# Reshaping a minibinder for a DeoR/GlpR family regulator

The target, a DeoR/GlpR family DNA-binding transcription regulator from Bacillaceae (possibly a single domain of it): MWVDILFTSAYAFNLKDGLTDFSYYEVELKRKMVSVSNKIIALLDHSKMDKSSIATFAKTEEIDLLITDKEPTTEIIQYFHDEGKNLEIAK

The starting design, a minibinder of 70 residues: DERRRDDDDDAKALKQLFDSALYDEDKVAKAETGGRIIAVLLNFSKGDEDQAEKLFKVALKVAKKFKKKD

Backbone model:
Amino acid sequence: MWVDILFTSAYAFNLKDGLTDFSYYEVELKRKMVSVSNKIIALLDHSKMDKSSIATFAKTEEIDLLITDKEPTTEIIQYFHDEGKNLEIAK
Amino acid sequence: DERRRDDDDDAKALKQLFDSALYDEDKVAKAETGGRIIAVLLNFSKGDEDQAEKLFKVALKVAKKFKKKD
């Protein structure tokens, strides 16, 4: 199977560790889906920001678009801007 | 109105997948829209439906722009 667009949430996110989750089962599933997906859109509310969990299922550079409900830290904004990637605030 | 049917179909499919993913243990849903495959993996342990709906609305808007590229 090949996926054009993957919308995924995560338990936690930070620039160093990327998208992380708390269950190895969830991480394995999400890693497989990321590996067959062309575009990765992260759907994260502000409570998930600057945190980390058990294991990474997608590196930060694998995210093509971050959608969140509040403005994240300046470091996150700067990263997506410097990489030419999109960041959207859903208010 | 010439391309609105495709956009409406995409939005309906994504909403349907979003609703399904909230209640399914597999948490994998896909839709086919105009020959593209869209998958949704969502993890809402607390059932924060208002927050999820806001994020999903923006995701629909953005997904329409991606489907025109390649």
């Amino acid at each position: 199977m090949w996926v054009d667009i993957l919308f995924t949430s995560a338990y936690a996110f930070n620039l160093k560790d990327g998208l992380t989750d708390f269950s190895y089962y969830e991480v394995e599933l999400k890693r497989k889906m990321v590996s067959v997906s062309n575009k990765i859109i992260a759907l994260l509310d502000h409570s998930k920001m600057d945190k980390s969990s058990i294991a990474t299922f997608a590196k930060t550079e694998e995210i093509d678009l971050l959608i969140t409900d509040k403005e994240p830290t300046t470091e996150i904004i700067q990263y997506f801007h410097d990489e030419g990637k999109n960041l959207e605030i859903a208010k | 109105d010439e391309r609105r049917r495709d956009d409406d179909d995409d939005a309906k499919a994504l909403k349907q997948l979003f609703d399904s993913a909230l209640y399914d243990e597999d948490k994998v849903a896909k839709a086919e829209t105009g020959g593209r495959i869209i998958a949704v993996l969502l993890n809402f342990s607390k059932g924060d439906e208002d927050q999820a709906e806001k994020l999903f609305k923006v995701a629909l808007k953005v997904a329409k722009k991606f489907k025109k590229k390649d």

The site includes the target strand from Ile5 to Thr8 and hydrophobic residues on other strands, among them Ile41, Leu43, Leu65 and Ile67. Glu26, Leu29, Lys30 and Met33 form a helical part of the site, while Ser9, Asp45 and Asp69 lie in loops.

All structures here are computed, and every change in binding is a prediction rather than a measurement. Each mutant is compared with the parent, the best design up to that point. The first parent is the starting design, which cannot be placed on the target with confidence.

## V40I

Problem: What happens when Val40, in the binder's second strand, becomes the slightly larger isoleucine?

Solution: V40I is predicted to weaken binding. Neither parent nor mutant has a reliable position on the target, so contacts cannot explain the loss. Val40 stays.

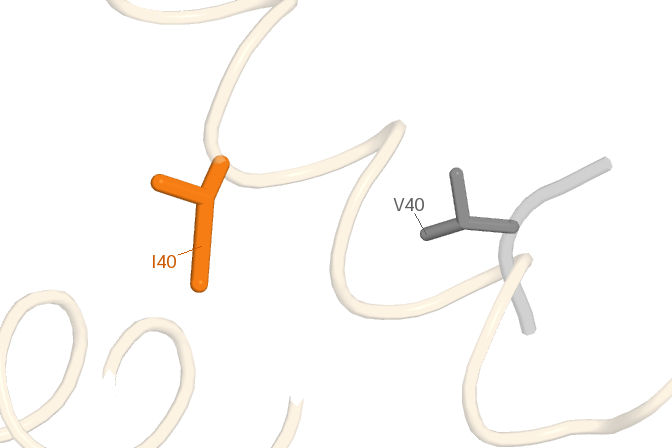
V40I, with the old side chain in gray and the new one in orange; target residues, blue in these close-ups, are too distant to appear here. In every panel, a dashed line is a polar contact in that particular model; the text goes by what most predictions agree on, which may be fewer bonds.

## V40L

Problem: How does leucine, which branches farther from the backbone, fare at the same position?

Solution: V40L is also computed to be unfavorable. The binder's placement remains uncertain, leaving no dependable contacts to interpret, and the parent is unchanged.

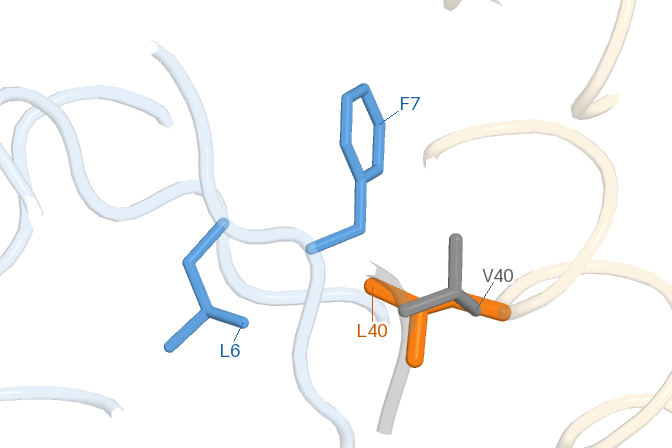
V40L beside target Leu6 and Phe7.

## Q51T

Problem: What follows from replacing Gln51, in the binder's second helix, with threonine?

Solution: Q51T brings a predicted gain. The binder now adopts a well-defined pose, with Thr51 resting against the target's loop residues Asp45 and Asp69. A short polar side chain may fit beside these acidic loops more easily than a long one, although there is no trustworthy earlier pose for comparison. This mutant becomes the parent.

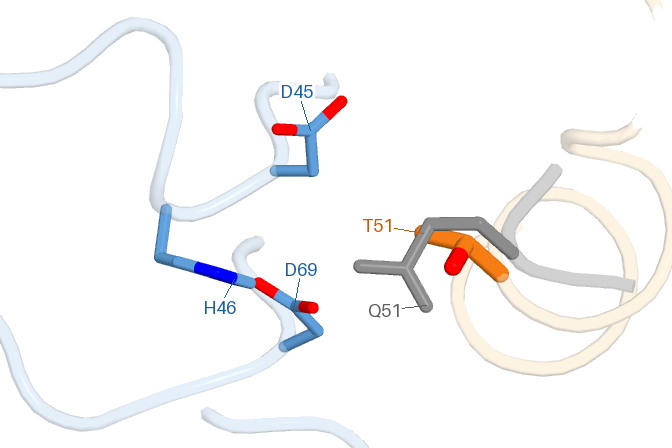
Q51T with target Asp45, His46 and Asp69.

## A59S

Problem: What does adding a hydroxyl do at Ala59, farther along that binder helix?

Solution: A59S is predicted to be strongly deleterious. In the parent, Ala59 lies against target Phe7, whereas the mutant has no dependable pose. A hydroxyl may be costly to bury beside an aromatic ring, at least with this parent's packing. Alanine is retained.

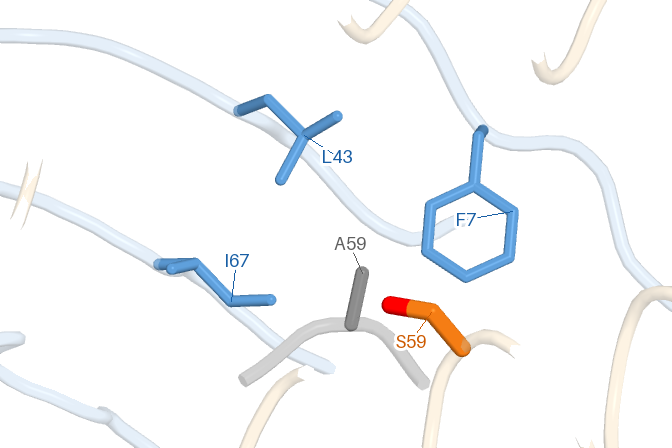
A59S near target Phe7, Leu43 and Ile67.

## V40I with Thr51 present

Problem: How does isoleucine at binder position 40 behave now that the parent carries Thr51?

Solution: The result is a large predicted loss. Val40 contacts target Phe7, and with isoleucine the binder can no longer be placed reliably. Both residues are hydrophobic and suit strands, so the extra bulk may be the difficulty in this parent. The replacement is dropped.

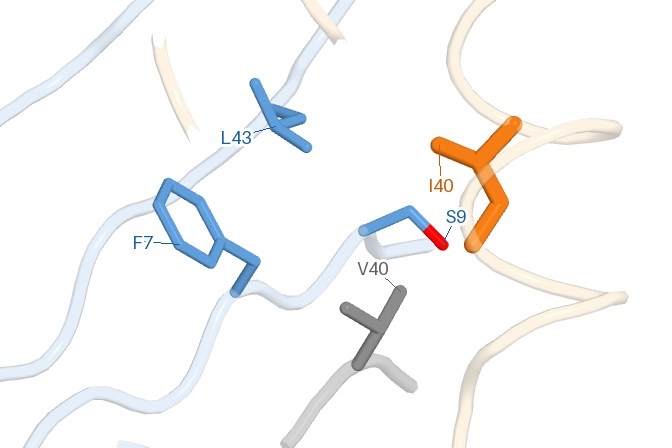
V40I overlaid on the parent's pose, with target Phe7, Ser9 and Leu43.

## V40L with Thr51 present

Problem: And what does leucine at position 40 do in this parent?

Solution: V40L is predicted to weaken binding greatly. Again, a pose with Val40 against target Phe7 gives way to an uncertain one. The similar behavior of two differently branched residues suggests that this version of the interface has little room to spare, and valine stays.

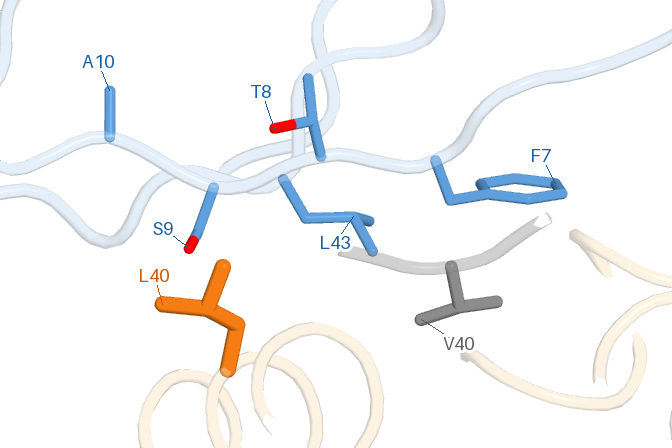
V40L overlaid on the parent's pose, with target Phe7 to Ala10 and Leu43.

## V40I+V58K+A59S

Problem: What if V40I in the binder's strand is combined with V58K and A59S in its second helix?

Solution: The combination is computed to be unfavorable and is set aside. In the parent, Val40 and Ala59 meet target Phe7, while Val58 touches target Ile67, Glu88 and Ala90. Lysine could in principle pair with Glu88, but the mutant has no reliable pose to support that idea. The loss cannot be assigned to any one replacement.

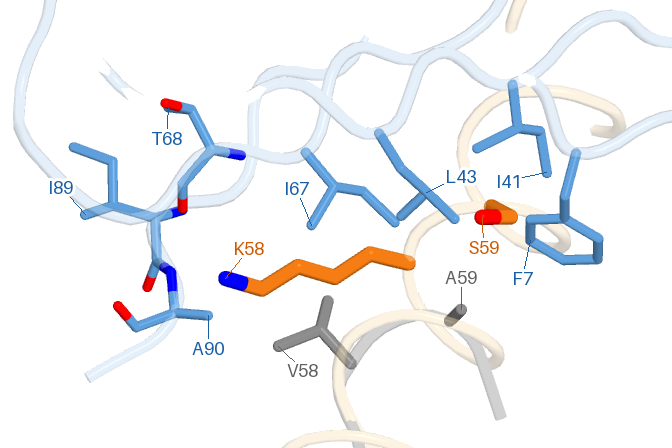
V58K and A59S overlaid on the parent's pose, near target Phe7, Ile67 and Ala90.

## F56E

Problem: What is the effect of exchanging aromatic Phe56, in the binder's second helix, for charged glutamate?

Solution: F56E is predicted to be neutral. Phe56 leans on target Leu43, whereas Glu56 finds no lasting partner. Elsewhere, binder Val28 leaves target Met33, and binder Asn43 gains a hydrogen bond to target Lys30. These changes may offset one another. The parent keeps Phe56.

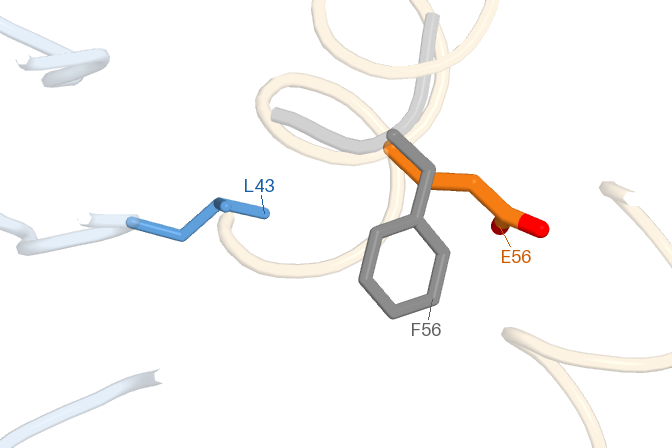
F56E next to target Leu43.

## D26G+I37T+L41V

Problem: How does the binder respond to D26G in a loop together with I37T and L41V in its second strand?

Solution: This mutant is predicted to strengthen binding, and all three replacements are carried forward. Asp26 sits close to target Glu26, a like charge. Glycine removes that pairing and makes a backbone hydrogen bond to the same glutamate.

Thr37 preserves isoleucine's contact with target Val3 and its backbone bonds to Asp4 and Ile5. Val41 keeps the backbone bonds to target Phe7 and Ser9 and the contact with Lys30, but gives up Leu6, Met33 and a bond to Thr8. Binder Asn43 also bonds to target Lys30, and binder Ala59 reaches target Leu43. Relief of charge repulsion with the strand pairing intact is a plausible explanation, though no replacement is tested alone.

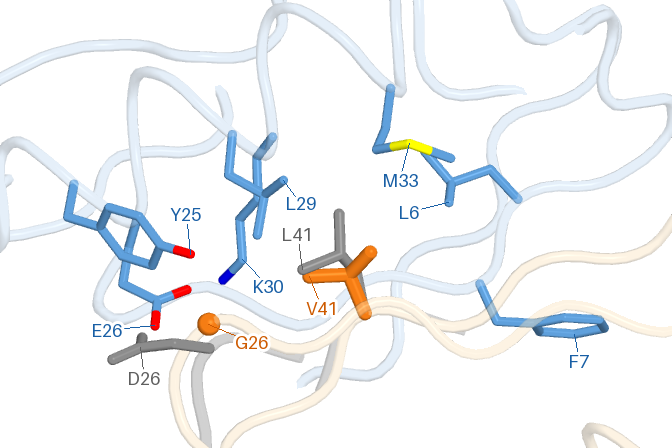
D26G and L41V with target residues including Phe7, Glu26, Lys30 and Met33.

## F66E

Problem: What does glutamate do in place of Phe66, in the loop near the binder's C terminus?

Solution: Predicted binding is essentially unchanged. Phe66 lies against target Ile5 and Ile41. Glu66 keeps the Ile5 contact, loses Ile41 and forms a salt bridge with target Lys39. The charge pair appears to compensate for the lost hydrophobic packing without surpassing it, and Phe66 stays.

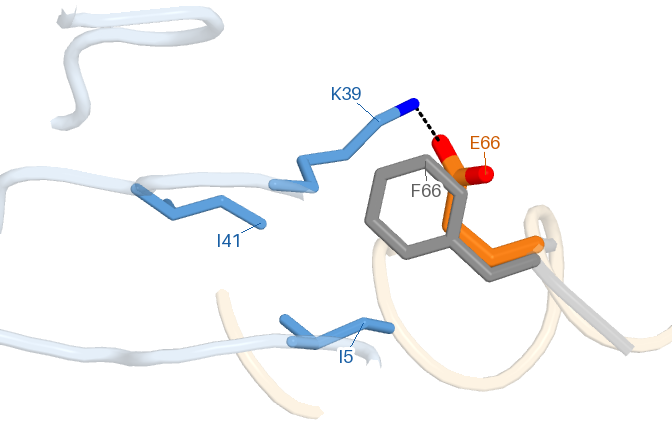
F66E with target Ile5, Lys39 and Ile41.

## A59R

Problem: What happens when Ala59 in the binder's second helix becomes arginine?

Solution: A59R is predicted to be deleterious and is not kept. Alanine touches target Phe7 and Leu43, but arginine retains only Phe7. Binder Leu42 and Phe56 also lose target Leu43, and binder Leu55 loses target Asp69. The long, charged side chain probably pushes apart surfaces that a small residue allows to meet.

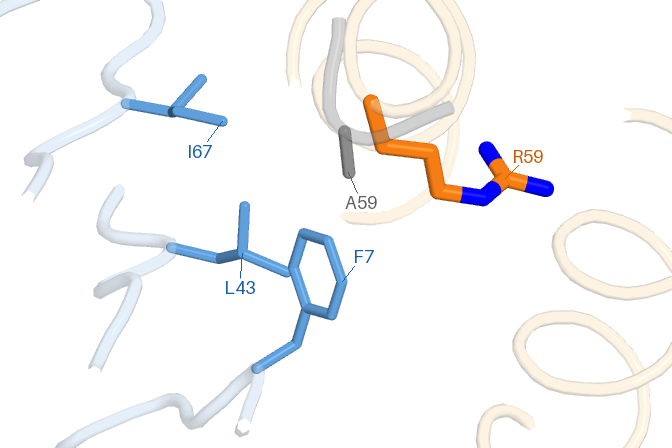
A59R among target Phe7, Leu43 and Ile67.

## V40I with Gly26, Thr37, Val41 and Thr51 present

Problem: What does V40I do after the changes to the binder's loop and second strand?

Solution: This time it is predicted to be beneficial, and Ile40 joins the parent. Like valine, it contacts target Phe7, but its neighbors shift. Binder Val41 gains packing against target Thr8, and binder Phe44 against Ser9 and Leu43. Meanwhile, binder Phe18 leaves target Phe7, and binder Leu42 leaves Thr8 and Ser9.

The same replacement gives a large predicted loss without D26G+I37T+L41V, so its effect depends on that set. The smaller neighbor at position 41 may let the strand settle differently, but no mutant isolates this.

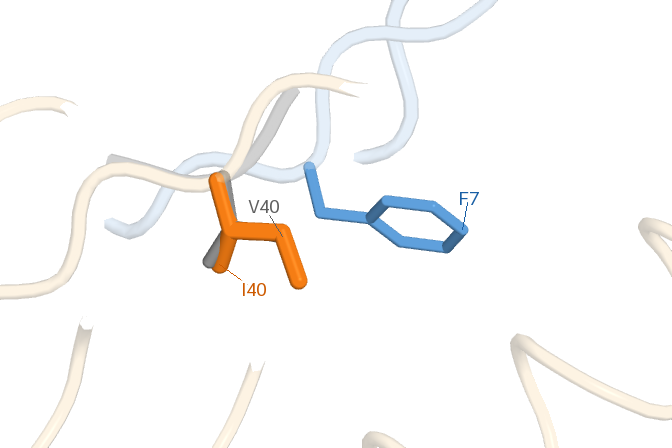
V40I beside target Phe7.

## E25P

Problem: What comes of putting proline in place of Glu25, just before Gly26 in the binder's loop?

Solution: E25P is computed to be favorable and is adopted. Neither residue makes a persistent contact with the target, so the effect is probably indirect. Binder Val41 trades packing against target Thr8 for a backbone hydrogen bond to it, binder Leu42 regains Thr8, and binder Asn43 bonds to target Ser9 in place of Lys30. Proline may stiffen the loop, and removing another negative charge in the vicinity of target Glu26 may also help.

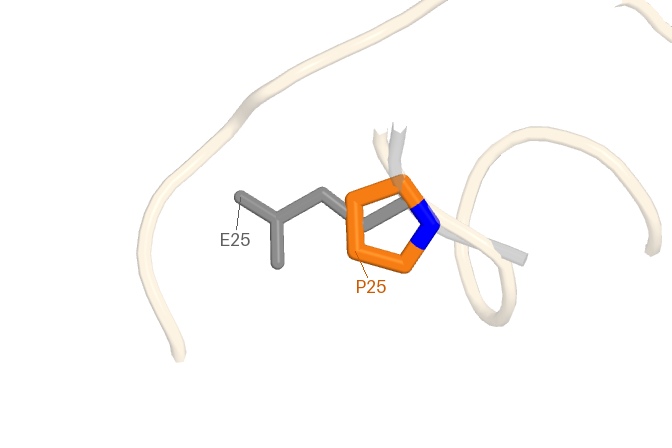
E25P, with no target residue near enough to be drawn.

## K30T

Problem: How does threonine compare with the binder's Lys30, in its first strand?

Solution: K30T is computed to make little difference. The lysine has no stable target contact, while threonine touches target Met1. Binder Phe66, however, loses target Leu65. A contact at the end of the target chain may be worth little, or the changes may cancel. The parent stands.

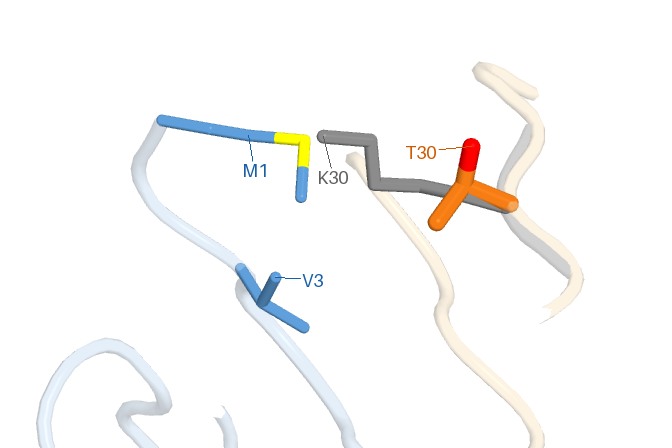
K30T with target Met1 and Val3.

## L17A

Problem: What follows when Leu17, in the binder's first helix, is shortened to alanine?

Solution: L17A is predicted to be neutral and is not carried forward. Neither side chain steadily engages the target, which probably explains the tolerance. New contacts between binder Lys30 and target Met1, and between binder Asn43 and target Ala10, bring no evident advantage.

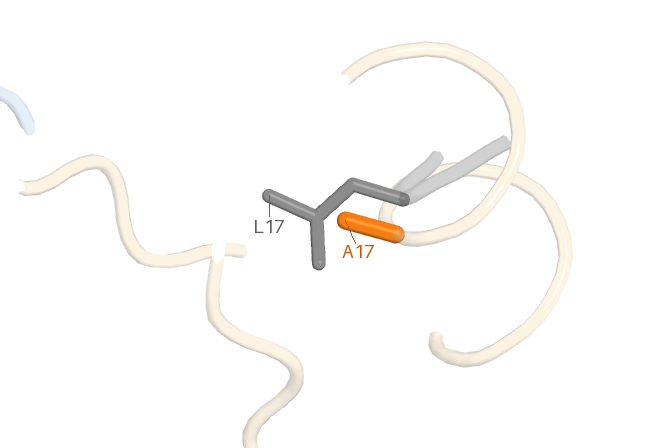
L17A, with no target residue within drawing distance.

## G26L

Problem: What does leucine do at Gly26 in the binder's loop?

Solution: G26L gives a predicted loss. In this parent, glycine only grazes target Glu26 and Leu29. Leucine presses against target Tyr25 and Glu26, and binder Pro25 also meets that glutamate. However, binder Ala59 loses target Ile67, and binder Leu60 loses target Phe7. Extra bulk in the loop may shift the second helix away from more valuable hydrophobic contacts. Glycine stays.

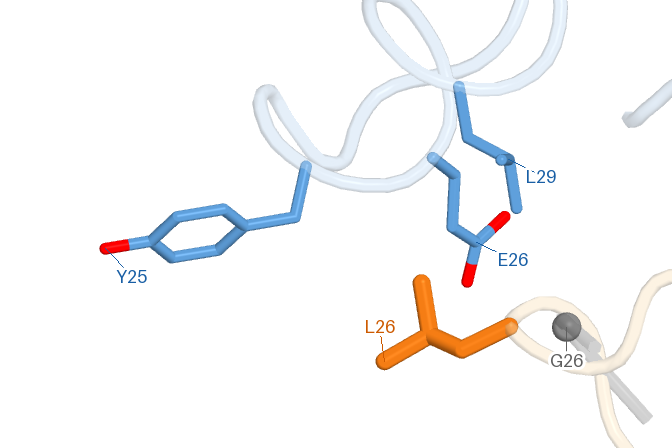
G26L beside target Tyr25, Glu26 and Leu29.

## F56M

Problem: How does flexible, hydrophobic methionine serve in place of the binder's Phe56?

Solution: F56M is predicted to weaken binding, so Phe56 remains. The ring now touches target Phe7 and Leu43, and methionine holds neither. Binder Val41, Leu42 and Asn43 also lose interactions with target Thr8 and Ser9. New contacts from binder Phe18, Asn43 and Thr51 to target Phe7, Lys30 and Asp45, respectively, apparently do not compensate. Since F56E is computed to be neutral in an earlier parent, the ring's value seems to depend on the surrounding interface.

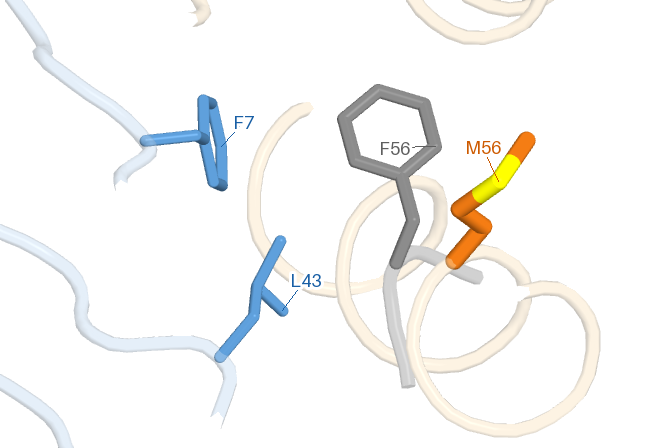
F56M with target Phe7 and Leu43.

## A59S in the parent carrying Pro25 and Ile40

Problem: What does serine at binder position 59 do in the present parent?

Solution: Here A59S is predicted to be neutral, and alanine stays. Serine keeps alanine's contacts with target Phe7 and Ile67, although binder Phe66 loses target Leu65. Given the large predicted loss earlier, the interface may now be secure enough to accommodate a small polar group.

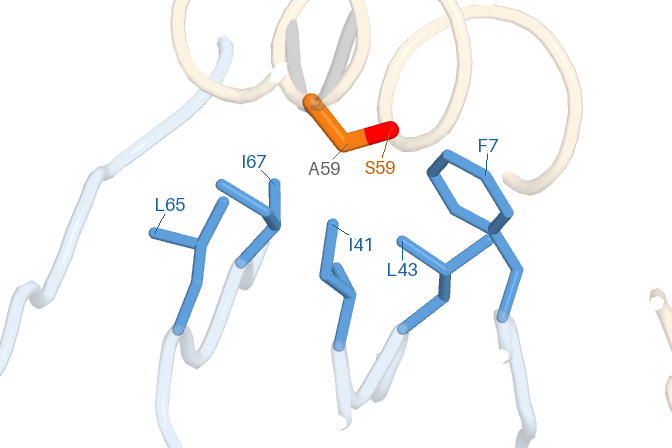
A59S among target Phe7, Ile41, Leu43, Leu65 and Ile67.

## The resulting design

The best design carries E25P+D26G+I37T+V40I+L41V+Q51T. It shows a large predicted gain over the start and has a confidently modelled interface.

Its sequence: DERRRDDDDDAKALKQLFDSALYDPGKVAKAETGGRTIAIVLNFSKGDEDTAEKLFKVALKVAKKFKKKD

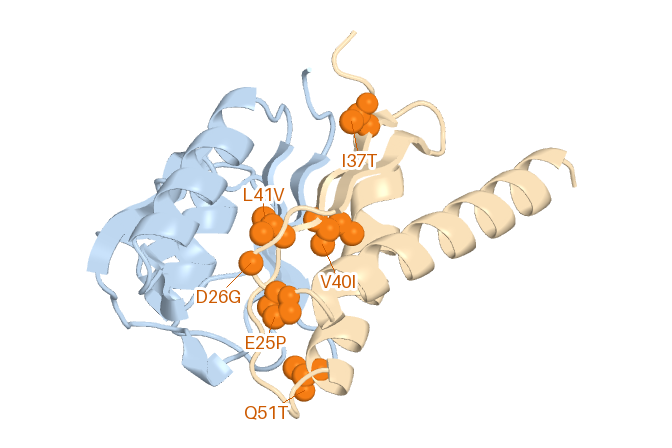
The final complex, with the target in pale blue, the binder in pale orange and side chains that differ from the start as orange spheres.

## What does this target want from a binder?

The predictions favor a binder strand that pairs with the target's backbone from Asp4 to Ser9, here through Thr37, Ala39 and Val41. Just beyond it, polar Asn43 hydrogen-bonds to target Ser9 and Asp21.

They also favor hydrophobic cover for target Phe7, supplied by binder Ile38, Ile40, Phe56, Ala59 and Leu60. Binder Phe44, Leu55, Val58 and Val62 extend that cover across target Leu43, Leu65 and Ile67. In the final setting, binder position 56 prefers an aromatic ring to methionine, and position 59 is best kept small. Position 66 is more permissive, accepting phenylalanine or a glutamate that pairs with target Lys39. Threonine at 51 first gives a defined pose, although it is not among the final contacts, and Pro25 and Gly26 suit the loop facing the target's helix.

The things to avoid, by these predictions, are a long charged residue at binder position 59, bulk at 26 and probably negative charge near target Glu26. Size at position 40 needs judging in context, since isoleucine is computed to be unfavorable in the earlier parents and favorable once the loop and strand have changed.